# Antibody Fv variants against an actinomycete acyl carrier protein

The binder, an antibody Fv, covered a largely helical surface of an acyl carrier protein from Actinomycetes. This surface combined exposed leucine, valine and tyrosine side chains with acidic and basic residues, and extended into a short loop. All structures and binding effects described here were computed, and none was measured.

Target sequence: MSADRPDSGVDLIADILADLLDLESEQVTADTPLTAIDGWDSVNALRVLVYLERSSGASVDYERFTAATTVADLAALVAPVPANEGPVR

Starting Fv: VH: QITLKESGPTLVKPTQTLTLTCSFSGFSVNEVKVEVGWIRQPPGKALEWLALIFLFDIKFHTTSLKTRLTISKDTSKNQVVLTMTNMDPVDTATYYCARRLDESGGGRGDNGIWGQGTTVTVSS VL: ELVLTQPPSVSAAPGQKVTISCSGSSSNIRKFPVSWYQQLPGTAPKLLIYDNKPANSGIPDRFSGSKSGTSATLGITGLQTGDEADYYCGTFDRKTVLEVFGGGTELTVL

Residues are numbered sequentially along each chain, not by an antibody scheme. Binder residues are marked VH or VL, and unmarked residues belong to the target. Each design was made from and compared with the reference, meaning the best design up to that point, initially the starting Fv.

## 1. Aspartate at VH 27 and VL 32

Our model suggested that aspartate in place of both VH Phe27 and VL Phe32 hindered recognition of the target. VL Phe32, in CDR-L1, had rested against target residues Tyr51, Arg54 and Ser55, whereas VH Phe27, in CDR-H1, had made no consistent contact. The variant could not be placed reliably on the target. Lost aromatic packing was a plausible cause, but so was a disturbed CDR-H1, and the edits were not tested separately. Neither was kept.

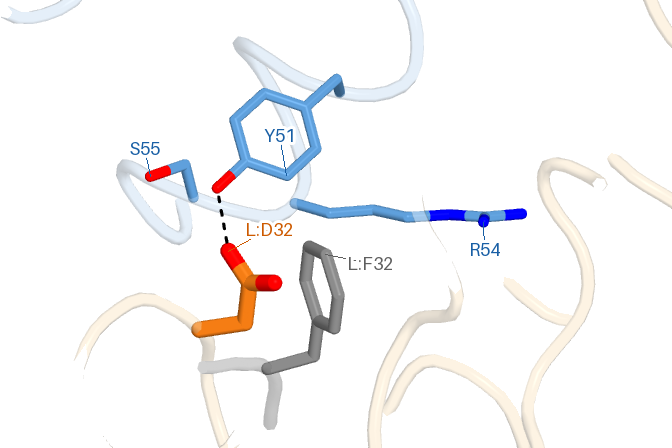
Aspartate in place of VL Phe32, with the old side chain gray, the new one orange, and target Tyr51, Arg54 and Ser55 blue. Throughout, dashed lines are the polar contacts of just the one model drawn; the text goes by what most predictions agree on, which may be fewer bonds.

## 2. Phenylalanine at VL 31

For phenylalanine in place of VL Lys31, predicted binding was lower. This CDR-L1 lysine had formed a salt bridge with target Asp19, which an uncharged ring cannot do. That loss may have explained the result, although the variant gave no dependable binding geometry to inspect. The starting Fv remained the reference.

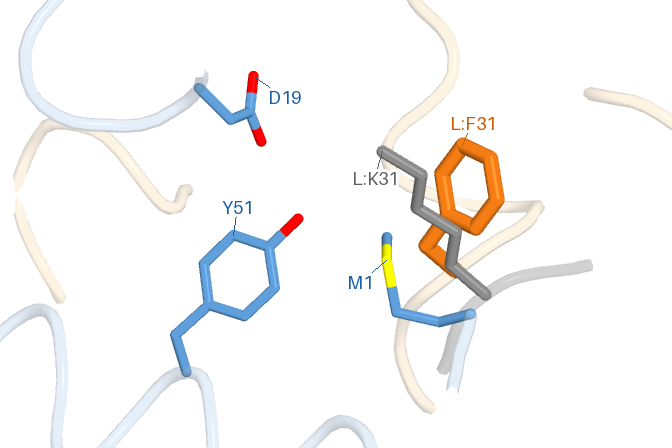
Phenylalanine in place of VL Lys31, with target Met1, Asp19 and Tyr51.

## 3. Tryptophan at VH 55

In our computational screen, tryptophan in place of VH Leu55 was predicted to strengthen binding greatly. Both side chains packed against target Tyr62 from CDR-H2, but the indole offered a broader, flatter surface to the tyrosine ring. The Fv also shifted: VH Phe60 reached Val43, VL Lys31 gained a hydrogen bond to Tyr51, and VH Glu35 no longer lay near the similarly charged Glu53. The gain probably reflected both local packing and this wider adjustment. Design 3 became the reference.

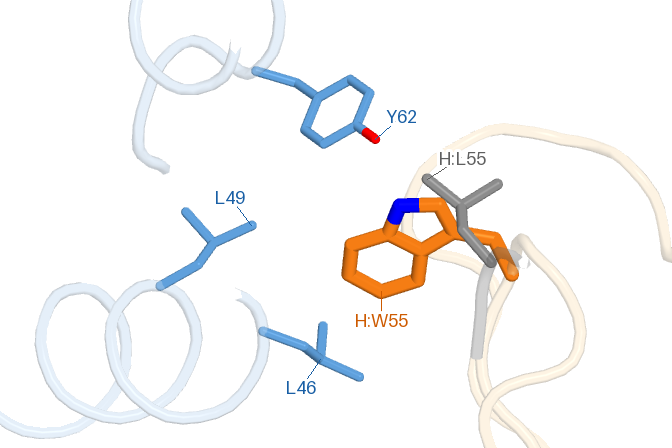
Tryptophan in place of VH Leu55, with target Leu46, Leu49 and Tyr62.

## 4. Arginine at VH 33

With arginine in place of VH Lys33, modelled binding was on par with that of the reference. The new CDR-H1 side chain preserved the salt bridge to target Glu53 and the hydrogen bond to the Val60 backbone, but lost the hydrogen bond to Ser59. Either basic residue therefore appeared adequate where the target helix met the loop. Lysine was retained.

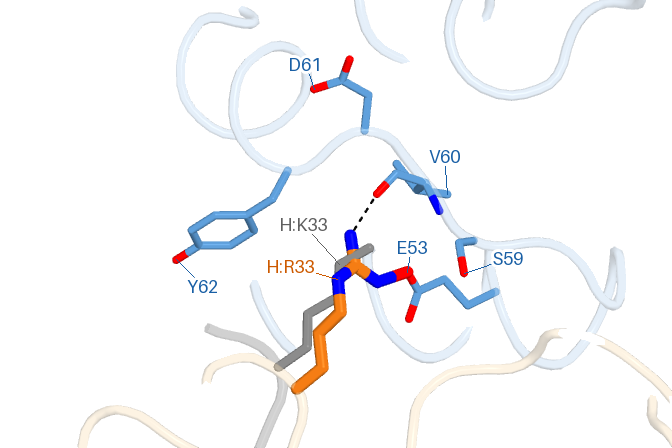
Arginine in place of VH Lys33, with target Glu53, Ser59, Val60, Asp61 and Tyr62.

## 5. Lysine at VH 54 and tryptophan at VL 32

Our model suggested that lysine in place of VH Phe54, together with tryptophan in place of VL Phe32, severely hindered recognition. VH Phe54, in CDR-H2, had covered target Leu46 and Val50, while VL Phe32 had met Tyr51, Arg54 and Ser55. No trustworthy complex emerged for the variant. A charge would be poorly suited to the nonpolar patch, and tryptophan may have been too large for the other site, but their contributions could not be separated. Both edits were dropped.

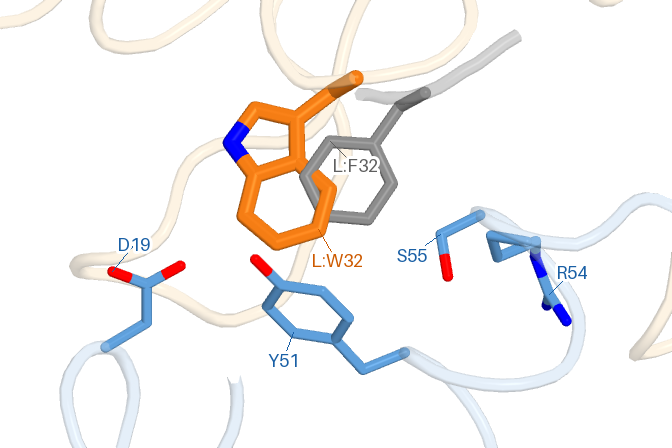
Tryptophan in place of VL Phe32, with the variant superimposed on the earlier design's pose beside target Asp19, Tyr51, Arg54 and Ser55.

## 6. Tyrosine at VL 32

For tyrosine in place of VL Phe32, computed binding was much lower. The tyrosine still lay against target Tyr51 and added a hydrogen bond to it, but gave up the packing against Arg54 and Ser55. Elsewhere, VL Tyr50 reached Gly57, VL Lys31 lost its hydrogen bond to Tyr51, and VH Glu35 again approached Glu53. Accommodating one extra hydroxyl apparently cost more than the new contacts returned. Design 3 remained the reference.

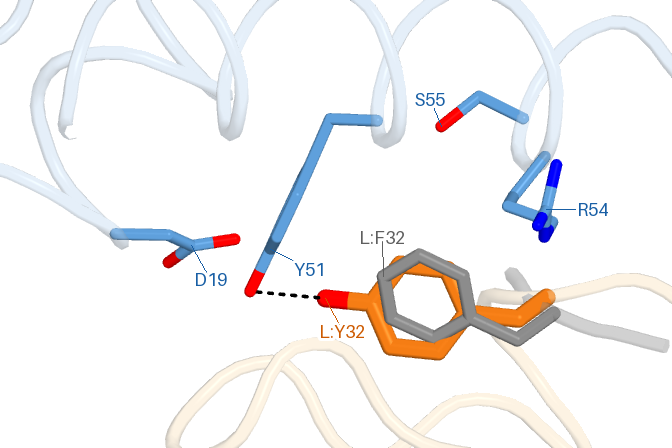
Tyrosine in place of VL Phe32, with target Asp19, Tyr51, Arg54 and Ser55.

## 7. Alanine at VH 101 and proline at VL 94

Alanine in place of VH Leu101, combined with proline in place of VL Arg94, was predicted to strengthen binding. In CDR-L3, the arginine's packing and salt bridge with target Asp19 gave way to proline packing against Tyr51. In CDR-H3, the leucine had lacked a persistent contact in the reference, and alanine only grazed Arg54. Nearby, VH Glu103 settled against Ala58 and Ser59, although this brought it close to the negative Glu53.

Proline rings often pair well with aromatic faces, and the smaller alanine may have let CDR-H3 approach the target loop, but neither edit could be credited alone. Both were carried forward, making design 7 the reference.

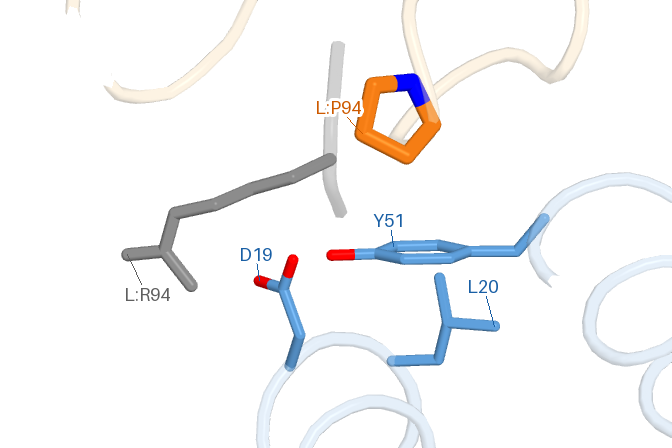
Proline in place of VL Arg94, with target Asp19, Leu20 and Tyr51.

## 8. Tryptophan at VL 97

With tryptophan in place of VL Val97, predicted binding was worse than that of the reference. The CDR-L3 valine had contacted target Arg47, and tryptophan extended this to Leu20, Val50 and Tyr51. Across the interface, however, VH Trp55 left Tyr62 for Leu49 and Val50, VH Phe54 lost Leu46, and VH Lys33 exchanged its hydrogen bond to Ser59 for packing against Glu53. The bulky ring seemed to gain local contact at the expense of the heavy chain's fit, and it was not kept.

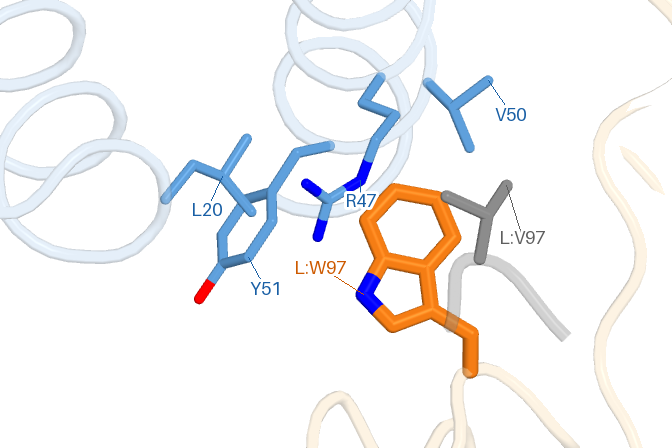
Tryptophan in place of VL Val97, with target Leu20, Arg47, Val50 and Tyr51.

## 9. Tyrosine at VH 54 and aspartate at VL 95

Our model suggested that tyrosine in place of VH Phe54, with aspartate in place of VL Lys95, hindered recognition. The tyrosine kept the contacts with target Leu46 and Val50. The CDR-L3 aspartate, like the lysine, only brushed Arg47 and formed no salt bridge despite its complementary charge. VH Phe60 gained contact with Leu46, while VL Tyr50 lost a hydrogen bond to Arg54. A hydroxyl beside nonpolar residues may have been costly, but these small changes did not clearly explain the result. Neither edit was retained.

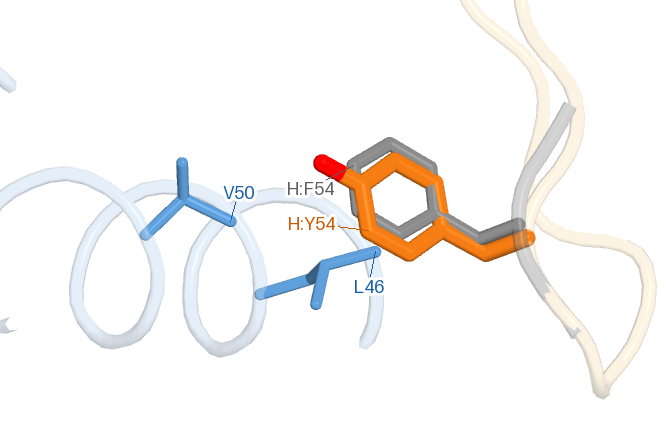
Tyrosine in place of VH Phe54, with target Leu46 and Val50.

## 10. Aspartate at VL 92

For aspartate in place of VL Phe92, modelled binding was lower. The CDR-L3 ring had spanned target Val50, Tyr51 and Arg54, whereas aspartate reached only Arg54, forming a salt bridge. VH Glu103 also lost its packing against Ser59. New contacts appeared from VH Lys33 to Glu53, VH Phe60 to Leu46 and the VL Lys95 backbone to Arg47. These and the ion pair apparently failed to offset the lost nonpolar coverage, and design 7 remained the reference.

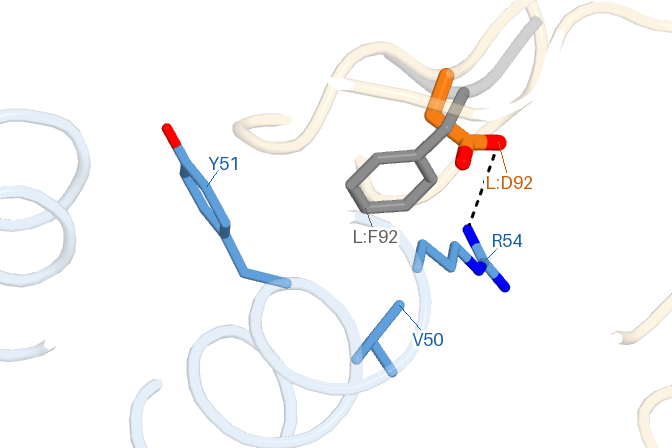
Aspartate in place of VL Phe92, with target Val50, Tyr51 and Arg54.

## 11. Tyrosine at VL 92

In our computational screen, tyrosine in place of VL Phe92 was predicted to leave binding essentially unchanged. Tyrosine maintained the packing against target Val50 and Arg54, though not Tyr51. Taken with design 10, this suggested that an aromatic ring over Val50 and Arg54 mattered more here than either contact with Tyr51 or charge pairing. Phenylalanine was retained.

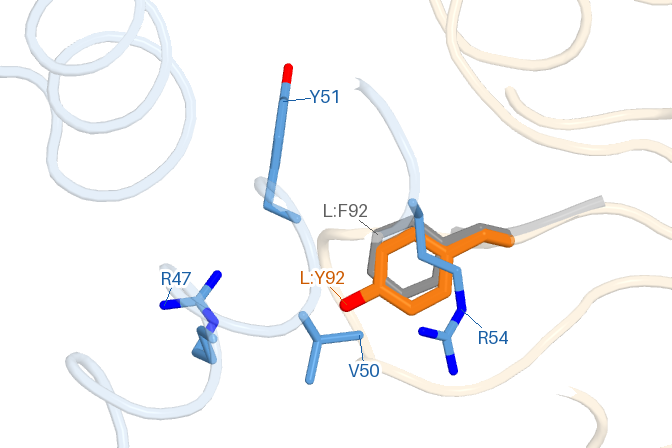
Tyrosine in place of VL Phe92, with target Arg47, Val50, Tyr51 and Arg54.

## 12. Isoleucine at VH 104 and tyrosine at VL 97

With isoleucine in place of VH Ser104 and tyrosine in place of VL Val97, computed binding was worse than that of the reference. In CDR-H3, serine and isoleucine alike made only marginal contact with target Ser59. The tyrosine kept valine's packing against Arg47, hydrogen-bonded to that residue's backbone, and reached Leu20 and Val50. VH Trp55 gained Leu46 and Leu49, but VH Ile58 lost Ser42, VH Phe60 lost Val43, and VL Tyr50 lost its hydrogen bond to Arg54. As in design 8, a large ring at VL 97 may have displaced other contacts, although the paired edit left this uncertain. Neither edit was kept.

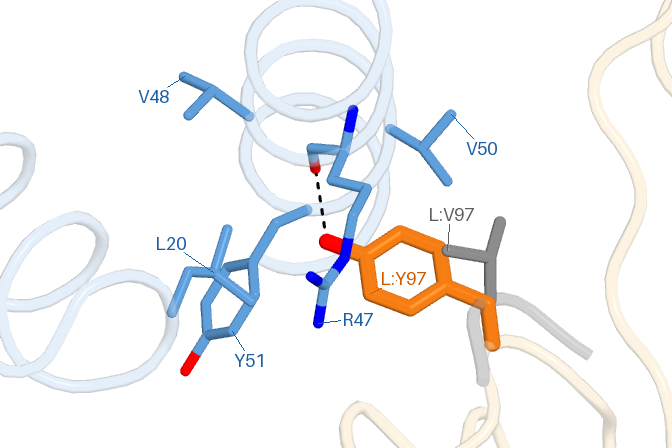
Tyrosine in place of VL Val97, with target Leu20, Arg47, Val48, Val50 and Tyr51.

## 13. Asparagine at VH 56

Our model suggested that asparagine in place of VH Phe56 enhanced recognition of the target. The CDR-H2 phenylalanine had leaned against target Tyr62, whereas asparagine only skimmed Tyr62 and Leu46. The neighbouring VH Trp55, however, gained packing against Leu46. A smaller, polar residue may have given the tryptophan room to fit the hydrophobic patch more closely. Design 13 became the reference.

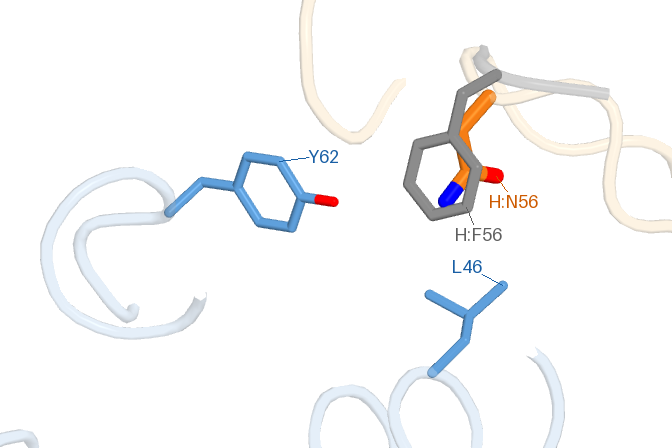
Asparagine in place of VH Phe56, with target Leu46 and Tyr62.

## 14. Aspartate at VH 35

For aspartate in place of VH Glu35, predicted binding was steady. The shorter CDR-H1 side chain scarcely reached target Arg54, with which glutamate had formed a salt bridge. Meanwhile, VH Lys33 gained contact with Leu49, VH Phe60 reached Leu46, and the VL Lys95 backbone hydrogen-bonded to Arg47. The salt bridge may have contributed little, or these additions may have compensated for it. Glutamate was retained.

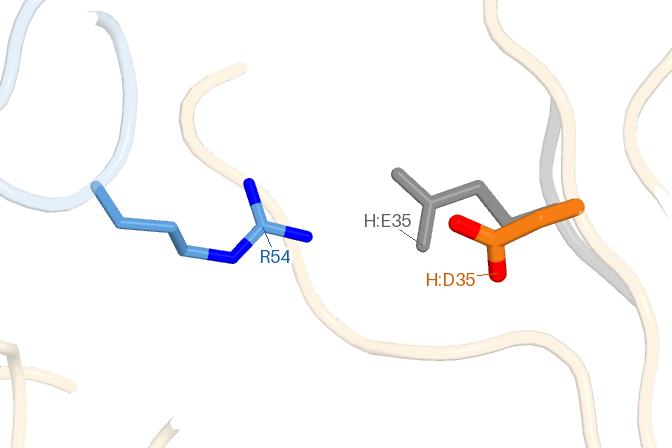
Aspartate in place of VH Glu35, with target Arg54.

## 15. Arginine at VL 31

Arginine in place of VL Lys31 was predicted to leave binding about the same. It preserved the salt bridge with target Asp19 and added a hydrogen bond to Tyr51, which lysine no longer made in this reference. The VL Pro94 backbone, however, lost a hydrogen bond to Arg47. Alongside design 2, this pointed to positive charge as the useful property at this position. The edit was not adopted.

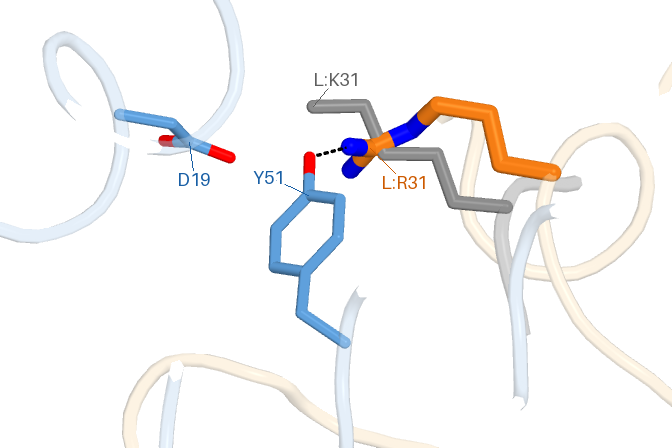
Arginine in place of VL Lys31, with target Asp19 and Tyr51.

## The resulting Fv and the target's preferences

Design 13 was the best overall, with far better predicted binding than the starting Fv. It carried tryptophan in place of VH Leu55, asparagine in place of VH Phe56, alanine in place of VH Leu101 and proline in place of VL Arg94.

Final Fv: VH: QITLKESGPTLVKPTQTLTLTCSFSGFSVNEVKVEVGWIRQPPGKALEWLALIFWNDIKFHTTSLKTRLTISKDTSKNQVVLTMTNMDPVDTATYYCARRADESGGGRGDNGIWGQGTTVTVSS VL: ELVLTQPPSVSAAPGQKVTISCSGSSSNIRKFPVSWYQQLPGTAPKLLIYDNKPANSGIPDRFSGSKSGTSATLGITGLQTGDEADYYCGTFDPKTVLEVFGGGTELTVL

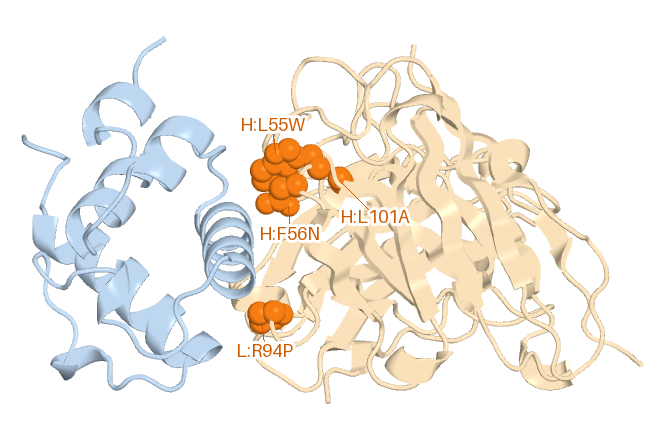
The whole final complex, with the target pale blue, the binder pale orange, and side chains that differ from the start as orange spheres.

The predictions favored hydrophobic coverage of target Val43, Leu46, Val50 and Tyr62, supplied mainly by VH Phe54, VH Trp55, VH Ile58 and VH Phe60. Tryptophan at VH 55 gave the largest predicted gain and did better beside asparagine than beside another ring at VH 56. Around target Val50, Tyr51 and Arg54, the models preferred phenylalanine specifically at VL 32 and accepted phenylalanine or tyrosine at VL 92. VH Ala101 and VL Pro94 were favored as a pair.

At the margins, the predictions supported basic residues at VL 31 and VH 33, facing target Asp19 and Glu53 respectively, with lysine and arginine performing alike. Either acidic residue was tolerated at VH 35, near Arg54.

The changes to avoid, on these predictions, were tyrosine at VL 32, phenylalanine at VL 31, aspartate at VL 92 and large rings in place of the compact VL Val97. More polar residues at VH 54 also looked unfavorable, although they were tried only alongside other edits. Overall, the predictions favored side chains that preserved packing across both chains over those that added a local hydrogen bond, salt bridge or extra bulk at its expense.